Researcher: The target is a DUF721 domain-containing protein from an Armatimonadota bacterium, possibly just one domain: MKRIHDLLSGVFEDQDVLKAVRAQIVMKNWSQIVGDMVATHSEPDRYDRGTLWIAATGTAWAQEIRMQEELILNRLNEAADEPNLFEKIRVGVRKTRR

The starting binder is an antibody Fv: VH: QVQLQQSGAELVRPGTSVKISCKASGYTYTDYWIGWVKQRPGHGLEWIGDIVMSNGKTNYNEKFKGKATLTADTSSSTAYMQLSSLTSEDSAVYFCATWYGRTSYWGQGTTLTVSS VL: DIQMTQSSSSFSVSLGDRTTITCKASEDVNGLLAWFQQKPGNAPRLLISGFLTLQTGVPSRFSGSGSGKDYTLSITSLQTEDVATYYCQQKFNKPRTFGGGTKLEIK

Backbone model:
């Protein structure tokens, strides 16, 4: 739904960019925030408008991380000082050699 | 420039309820928490719970479930904490607080005295 | 819940001396721990954040250290304005929890 308020607000698009910057800062501290067990078996991939993509080191760990979504989101948002910066996770399985 | 302004001191009887307010200003984000903290002499600081101002989602310390009820009025940027079934154990200073911009901001405190 | 323990409830320390205040968590908090200063009649003031350094306007004589479960706040060259109660708080898991506080007094 588009309102007069929305038509005046190039600010909304700038806020999405600023949200992504704040999310990247939090993601750089992944291992500290999510804890060693999660961090040794995953890495954050990218962020888009509340969704965090996570790459896990295997199918079992991908499922474990999905089961911990609420905990992970709470820790990330606590670290960001922003309750809805991260809204959901999507977890894939990657072979990471880099 | 974040400021939290709390309602004034309360003197109440046991068994009643009280509602403390916390008005927030100076935020530039669209969303933030307001947390609530109890401080009794000799007991330090206890986290009661928090509320997300945009949608009213709450998280409570288990110790305070049933005692404290957190609500928010987003149009006035005001958070509320209701304390029910008051006893002398509820006599304390209550703070609202938030983390914003990688620092913390606190209200001035509201003294509650429960006296028979 | 993660319990935070500050083993000393109070110290008396001479002006200009160094002192340390300790905080132990019941579980590893990965450095996501903050230190607050509170003077009588006032709200707590944030001194040090876990992955942030010393807060703006906090004197450089304050510093934090530690890892895992064990954390310290150090104050070098103690000043009269440092008379306060100091609390640790963890932000690793909800609910956030505080230590019991350490009151610092000058002899």
């Amino acid at each position: 739904m588009k309102r007069i308020h929305d038509l005046l607000s190039g600010v909304f698009e700038d806020q999405d960019v600023l949200k992504a910057v704040r999310a990247q800062i939090v993601m750089k501290n992944w291992s500290q925030i999510v804890g060693d067990m999660v961090a040794t078996h995953s890495e954050p991939d990218r962020y888009d408008r509340g969704t965090l993509w996570i790459a896990a080191t295997g199918t079992a760990w991908a499922q474990e991380i999905r089961m911990q979504e609420e905990l992970i989101l709470n820790r990330l948002n606590e670290a960001a000082d922003e309750p809805n910066l991260f809204e959901k996770i999507r977890v894939g399985v990657r072979k990471t050699r880099r | 420039q974040v400021q939290l302004q709390q309602s004034g001191a309360e003197l109440v009887r046991p068994g009643t309820s009280v509602k403390i307010s916390c008005k927030a200003s100076g935020y530039t984000y669209t969303d933030y928490w307001i947390g609530w903290v109890k401080q009794r002499p000799g007991h330090g600081l206890e986290w009661i719970g928090d509320i997300v101002m945009s949608n009213g989602k709450t998280n409570y310390n288990e110790k305070f479930k049933g005692k404290a009820t957190l609500t928010a009025d987003t149009s006035s940027s005001t958070a509320y904490m209701q304390l029910s079934s008051l006893t002398s154990e509820d006599s304390a200073v209550y703070f609202c607080a938030t983390w914003y911009g990688r620092t913390s901001y606190w209200g001035q405190g509201t003294t509650l005295t429960v006296s028979s | 819940d993660i319990q935070m323990t500050q083993s000393s409830s109070s110290f008396s320390v001479s002006l200009g001396d160094r002192t340390t205040i300790t905080c132990k968590a019941s579980e590893d908090v990965n450095g996501l721990l903050a230190w607050f200063q509170q003077k009588p009649g006032n709200a707590p003031r944030l001194l040090i954040s876990g992955f942030l350094t010393l807060q703006t306007g906090v004197p450089s004589r304050f510093s934090g250290s530690g890892s895992g479960k064990d954390y310290t706040l150090s104050i070098t060259s103690l000043q009269t304005e440092d008379v306060a109660t100091y609390y640790c708080q963890q932000k690793f898991n909800k609910p956030r929890t505080f230590g019991g506080g350490t009151k610092l007094e000058i002899k």

How does it sit?

Modeller: Every structure here is computed, and every binding outcome is predicted from those models rather than measured. Numbering is sequential along each chain; binder residues are marked heavy or light, and the rest are the target's.

Heavy Trp33 lies against Asn77, Glu78, Asp81, Glu82 and Pro83, where a target helix runs into a loop. Light Lys91 forms a salt bridge with Asp81, while light Lys94 and Arg96 pair with Glu78. Light Leu32 and Phe51 rest on the target's helical Ile33 and Gln32, respectively.

Researcher: Is heavy p.Arg102Gly with light p.Arg96Lys a downgrade from the start?

Modeller: Yes, a predicted downgrade. Light Lys96 keeps the salt bridge to Glu78, but the pose changes, and heavy 102 goes from grazing Ile25 to grazing Pro83. Neither substitution can be blamed alone.

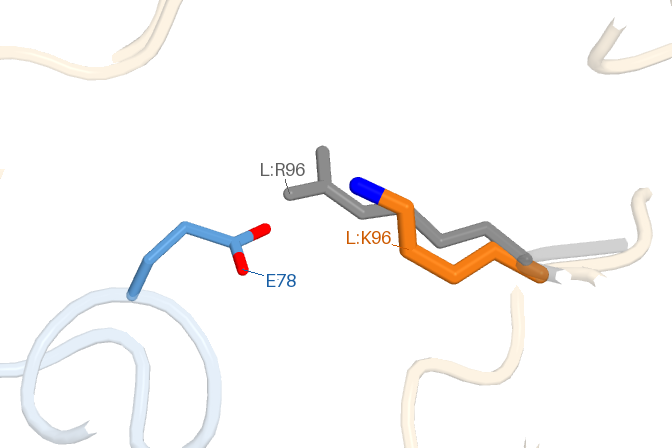
Light p.Arg96Lys, old side chain gray and new orange, beside target Glu78 in blue, with the old binder overlaid on the new pose. These views use one predicted model apiece and draw its polar contacts as dashes; a bond that most other predictions lack is treated as absent in the text.

Researcher: Say we introduce light p.Leu32Phe. Gain, loss or no real change?

Modeller: A large predicted loss. Leucine rests on Ile33, whereas the mutant has no reliable pose. The rigid ring may fit poorly in this parent.

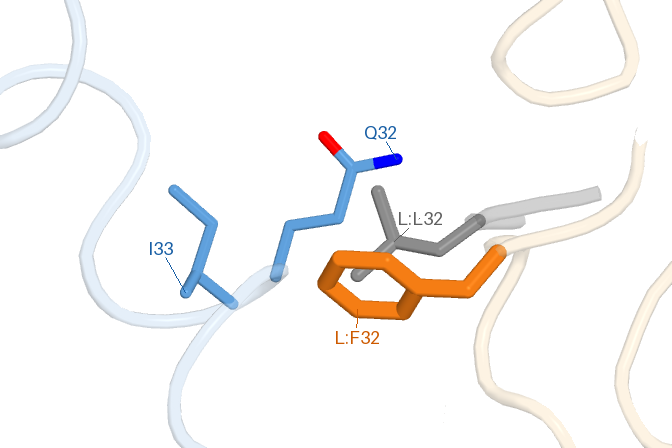
Light p.Leu32Phe overlaid on the parent's pose, with target Gln32 and Ile33.

Researcher: I only have budget for improvements. Does light p.Thr53Lys qualify?

Modeller: It qualifies; predicted binding goes up, and this mutant becomes the parent. Neither side chain touches the target steadily, and heavy Asp31 loses its packing on Pro83, so the contacts don't explain the gain. Added positive charge may suit this acidic site.

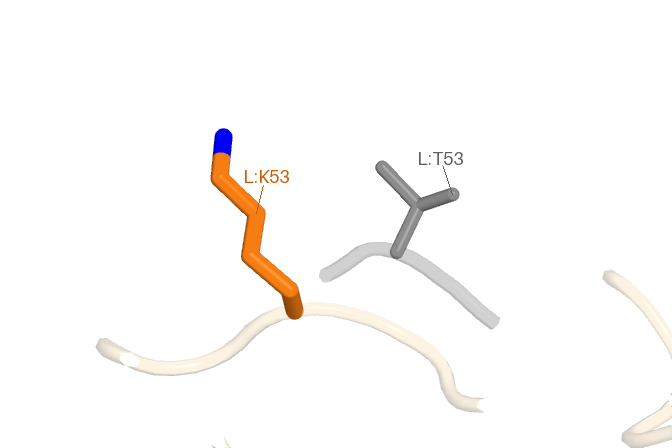
Light p.Thr53Lys, with the old binder overlaid on the new pose and no target residue near enough to draw.

Researcher: Your verdict on light p.Phe51Arg: tighter, looser or the same?

Modeller: Looser, as modelled. Phenylalanine covers Asn29, Gln32 and Ala79; arginine retains only Asn29, and the light chain loses hydrogen bonds to Arg75 and Glu78. This patch seems to prefer a nonpolar partner.

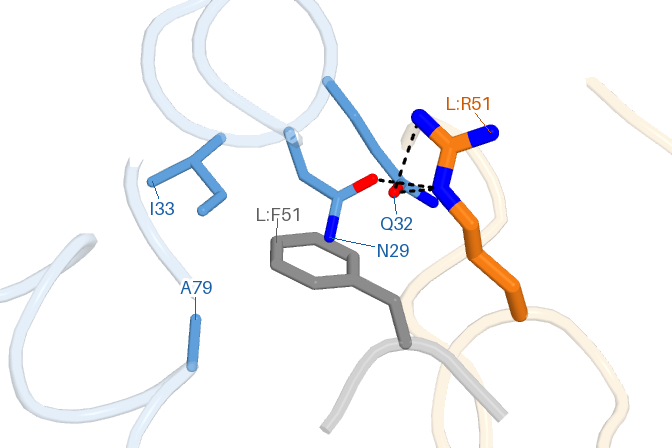
Light p.Phe51Arg with target Asn29, Gln32, Ile33 and Ala79.

Researcher: Does light p.Lys94Asn push affinity up or down?

Modeller: Far down, by prediction. In this parent the lysine lies against Asn74. The mutant docks differently, with a backbone hydrogen bond from light Asn94 to Gln32, so the long, positive side chain may help orient the binder.

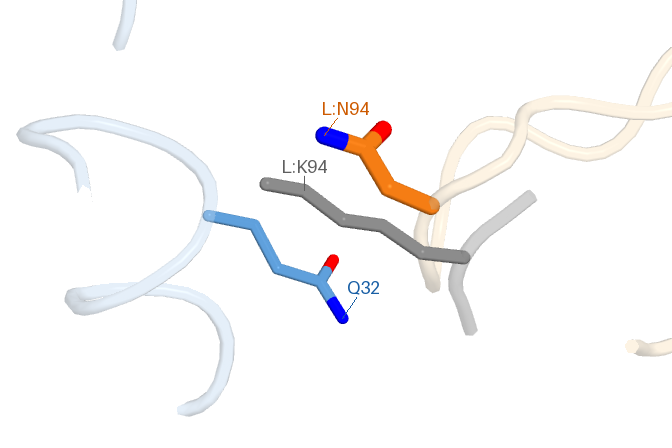
Light p.Lys94Asn with target Gln32, the old binder overlaid on the new pose.

Researcher: How does light p.Arg96Tyr affect the favourability of binding?

Modeller: It is predicted to go up, making this the parent. Arginine's salt bridge to Glu78 gives way to glancing contacts with Asn74 and Glu78. Light Lys91 also loses its bridge to Asp81, and heavy Asp50 nears the like-charged Glu78. However, heavy Tyr100 now meets Glu82, and heavy Gly101 bonds backbone to backbone with Asp81. That fit against the loop may outweigh the costs.

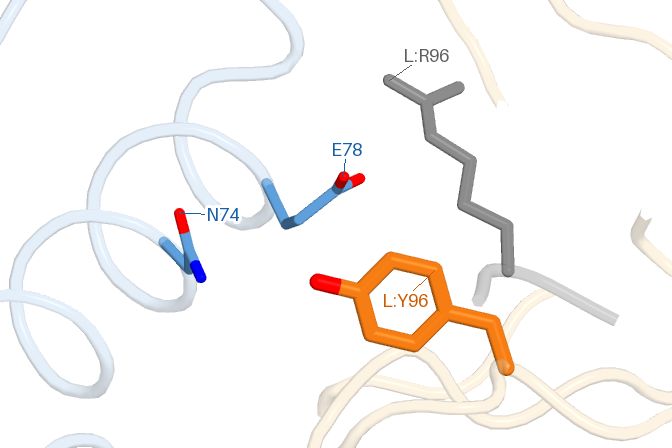
Light p.Arg96Tyr with target Asn74 and Glu78.

Researcher: Should heavy p.Trp33Tyr count as a downgrade?

Modeller: Yes, a severe predicted downgrade. Tryptophan spans Asn77, Glu78 and Asp81 through Pro83; with tyrosine, no convincing pose emerges. The smaller ring probably cannot cover that surface.

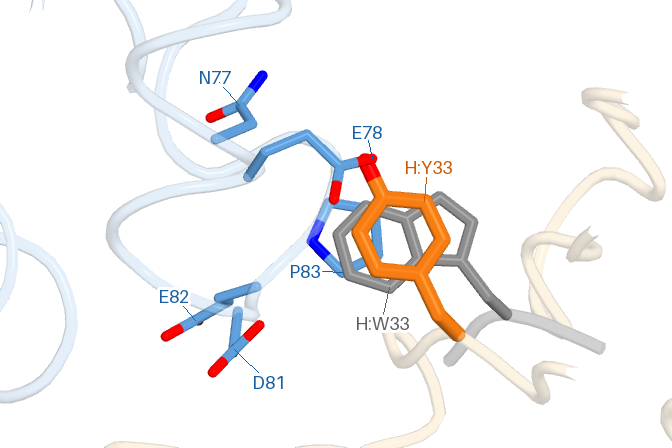
Heavy p.Trp33Tyr with target Asn77, Glu78, Asp81, Glu82 and Pro83.

Researcher: Suppose we make light p.Phe92Ile. Gain, loss or neither?

Modeller: A predicted loss. Both residues lie against Arg75 and hydrogen-bond to it through their backbone, but heavy Trp33 loses Asn77. The branched side chain may subtly alter the seating, though the local contacts don't show how.

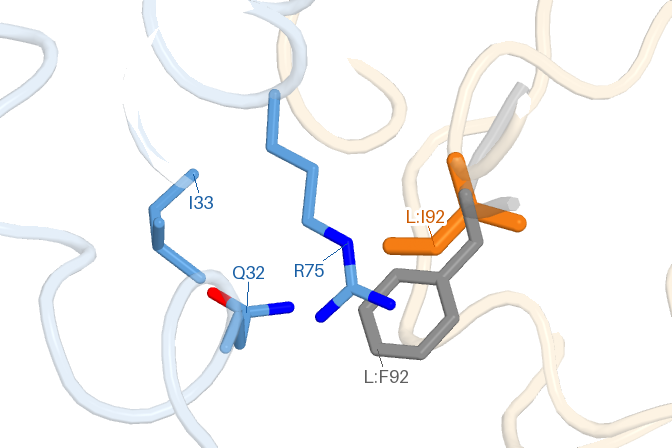
Light p.Phe92Ile with target Gln32, Ile33 and Arg75.

Researcher: Does heavy p.Ser54Tyr with light p.Phe92Tyr earn a place in my budget?

Modeller: It doesn't; predicted binding falls sharply. Heavy 54 goes from brushing Asn84 to hydrogen-bonding with it, and light Tyr92 adds a hydrogen bond to Arg75. Yet heavy Asp31 trades Asn84 for a salt bridge with Lys19, and heavy Trp33 loses Asn77 and Glu78. The new bonds apparently cannot replace that packing; either substitution could be responsible.

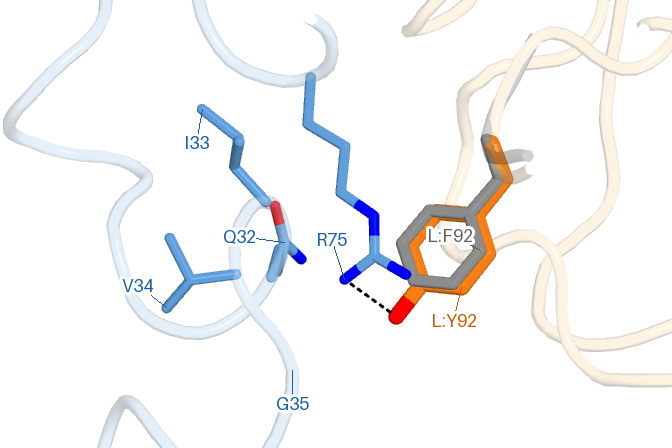
Light p.Phe92Tyr with target Gln32 through Gly35, and Arg75.

Researcher: Heavy p.Tyr29Thr with heavy p.Tyr100Asn: tighter, looser or the same?

Modeller: Looser, by prediction. Heavy 29 loses only a faint touch on Gln15. Heavy 100 gives up packing and a hydrogen bond with Glu82 and merely skims Asp81, while light Lys53 loses a hydrogen bond that it makes to Ala79 in this parent. Losing Glu82 plausibly matters, but the two substitutions aren't separated.

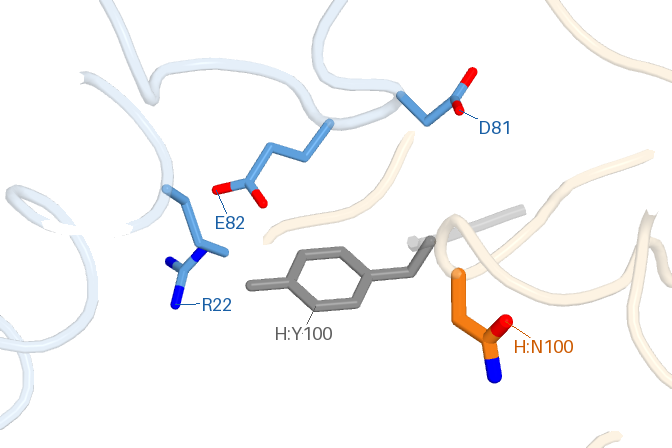
Heavy p.Tyr100Asn with target Arg22, Asp81 and Glu82.

Researcher: Which way does light p.Phe51Glu move affinity?

Modeller: Steeply down, in the model. The parent's ring contacts Asn29, Gln32, Ile33 and Ala79, while the mutant lacks a dependable pose. Both charges fare poorly here, suggesting a cost to burying either.

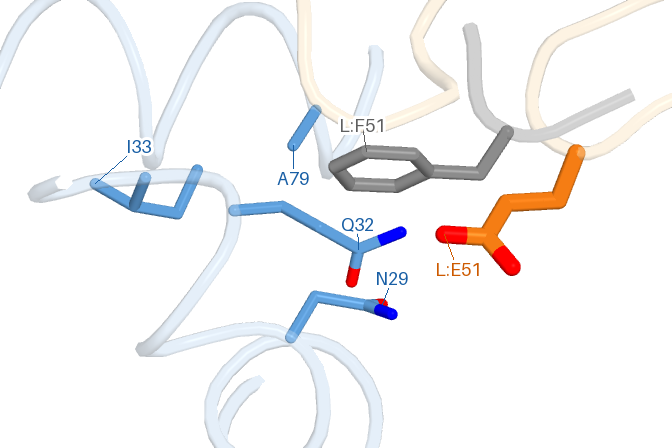
Light p.Phe51Glu overlaid on the parent's pose, with target Asn29, Gln32, Ile33 and Ala79.

Researcher: How does favourability respond to light p.Asn30Tyr with light p.Lys53Arg?

Modeller: It is predicted to drop greatly. In the parent, light Asn30 hydrogen-bonds to the backbone of Gln32, and light Lys53 bonds to that of Ala79 while pairing with Asp81. The mutant cannot be placed with confidence. Either larger side chain might disrupt these polar contacts.

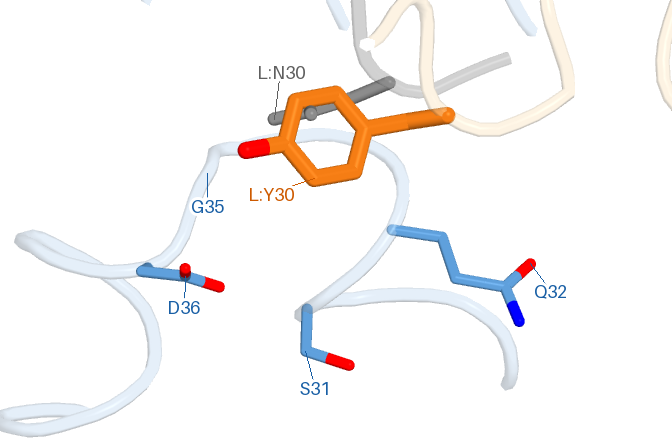
Light p.Asn30Tyr with target Ser31, Gln32, Gly35 and Asp36.

Researcher: Is heavy p.Val52Gln a downgrade from the parent?

Modeller: Yes, a large one, as computed. Valine sits against Pro83, and glutamine leaves no trustworthy pose. Proline's nonpolar ring probably prefers a compact, hydrophobic neighbour.

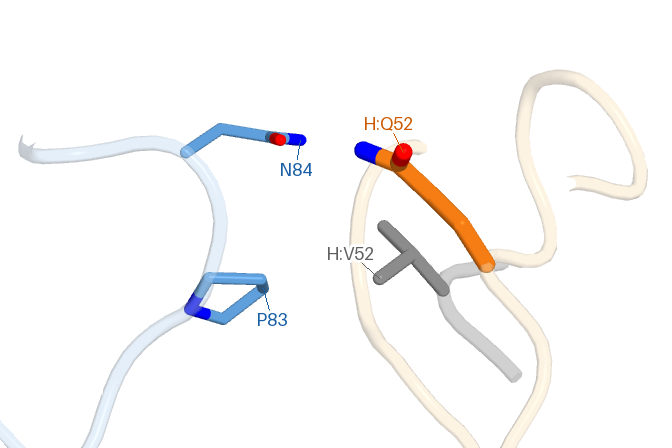
Heavy p.Val52Gln overlaid on the parent's pose, with target Pro83 and Asn84.

Researcher: Say we combine light p.Ser49His and light p.Phe51Leu. Gain, loss or no real change?

Modeller: No real change is predicted, so the parent stays. At light 49, in the framework, histidine keeps serine's hydrogen bond to Asp81, packs against that residue and adds a bond to Glu78. Light Leu51 holds Asn29 and Ala79 but releases Gln32 and Ile33. These effects may cancel.

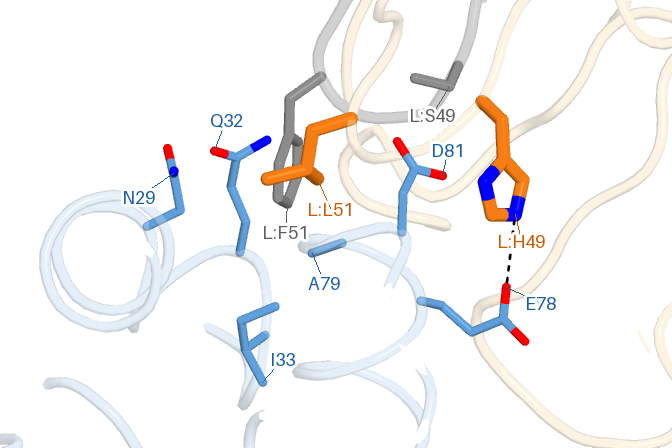
Light p.Ser49His and p.Phe51Leu with target Asn29, Gln32, Ile33, Glu78, Ala79 and Asp81.

Researcher: Does light p.Leu32Tyr with light p.Lys91Arg qualify for the budget?

Modeller: It qualifies; predicted binding rises, and both substitutions are kept. In the parent, light Leu32 touches Arg75 and Ala79. Tyrosine adds Ile33, Glu78 and a hydrogen bond to the backbone of Arg75. Light Arg91 keeps lysine's salt bridge to Glu78, without its packing. The hydroxyl might explain why tyrosine is accepted where phenylalanine is not, but the parents differ, and neither substitution is isolated here.

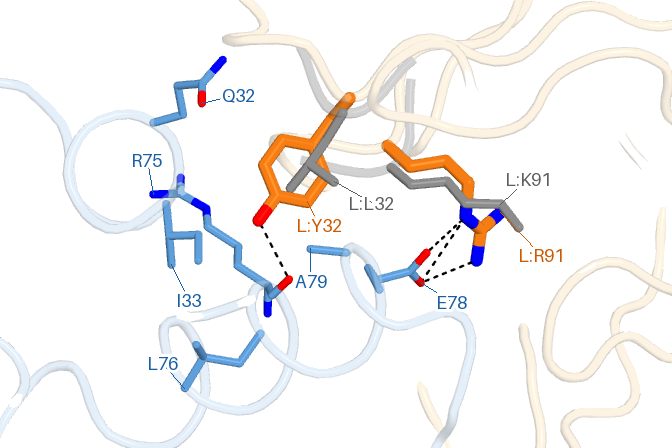
Light p.Leu32Tyr and p.Lys91Arg with target Gln32, Ile33, Arg75, Leu76, Glu78 and Ala79.

Researcher: Which design is best overall?

Modeller: That last mutant, carrying light p.Leu32Tyr, p.Thr53Lys, p.Lys91Arg and p.Arg96Tyr. It is predicted to bind far better than the start, with a confidently modelled interface.

Its sequence is: VH: QVQLQQSGAELVRPGTSVKISCKASGYTYTDYWIGWVKQRPGHGLEWIGDIVMSNGKTNYNEKFKGKATLTADTSSSTAYMQLSSLTSEDSAVYFCATWYGRTSYWGQGTTLTVSS VL: DIQMTQSSSSFSVSLGDRTTITCKASEDVNGYLAWFQQKPGNAPRLLISGFLKLQTGVPSRFSGSGSGKDYTLSITSLQTEDVATYYCQQRFNKPYTFGGGTKLEIK

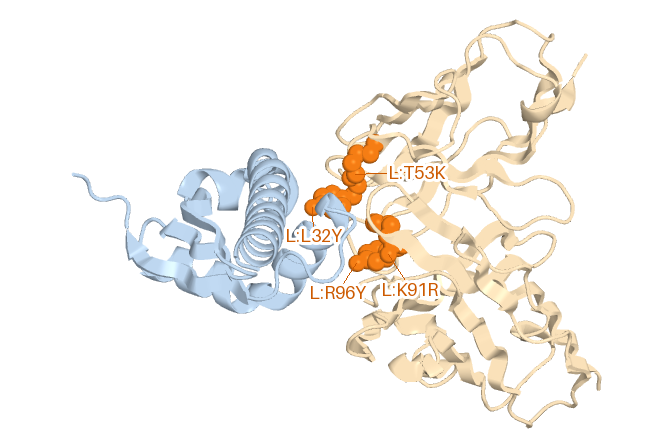
The final complex, target pale blue and binder pale orange, with side chains that differ from the start as orange spheres.

Researcher: What does this target want from a binder?

Modeller: The predictions favour a close fit over the target's Asn77 to Pro83: broad tryptophan at heavy 33, compact valine at heavy 52 and probably tyrosine at heavy 100. Against the helices, they favour a nonpolar side chain at light 51, phenylalanine at light 92, and light Tyr32 together with light Arg91.

Positive charge is favoured selectively. Lysine suits light 53, near Asp81, and light 94, yet tyrosine beats a salt-bridging arginine at light 96. The predictions argue against charge at light 51, a longer polar side chain at heavy 52, a smaller ring at heavy 33, and extra hydrogen bonds that come at the expense of that tryptophan's packing.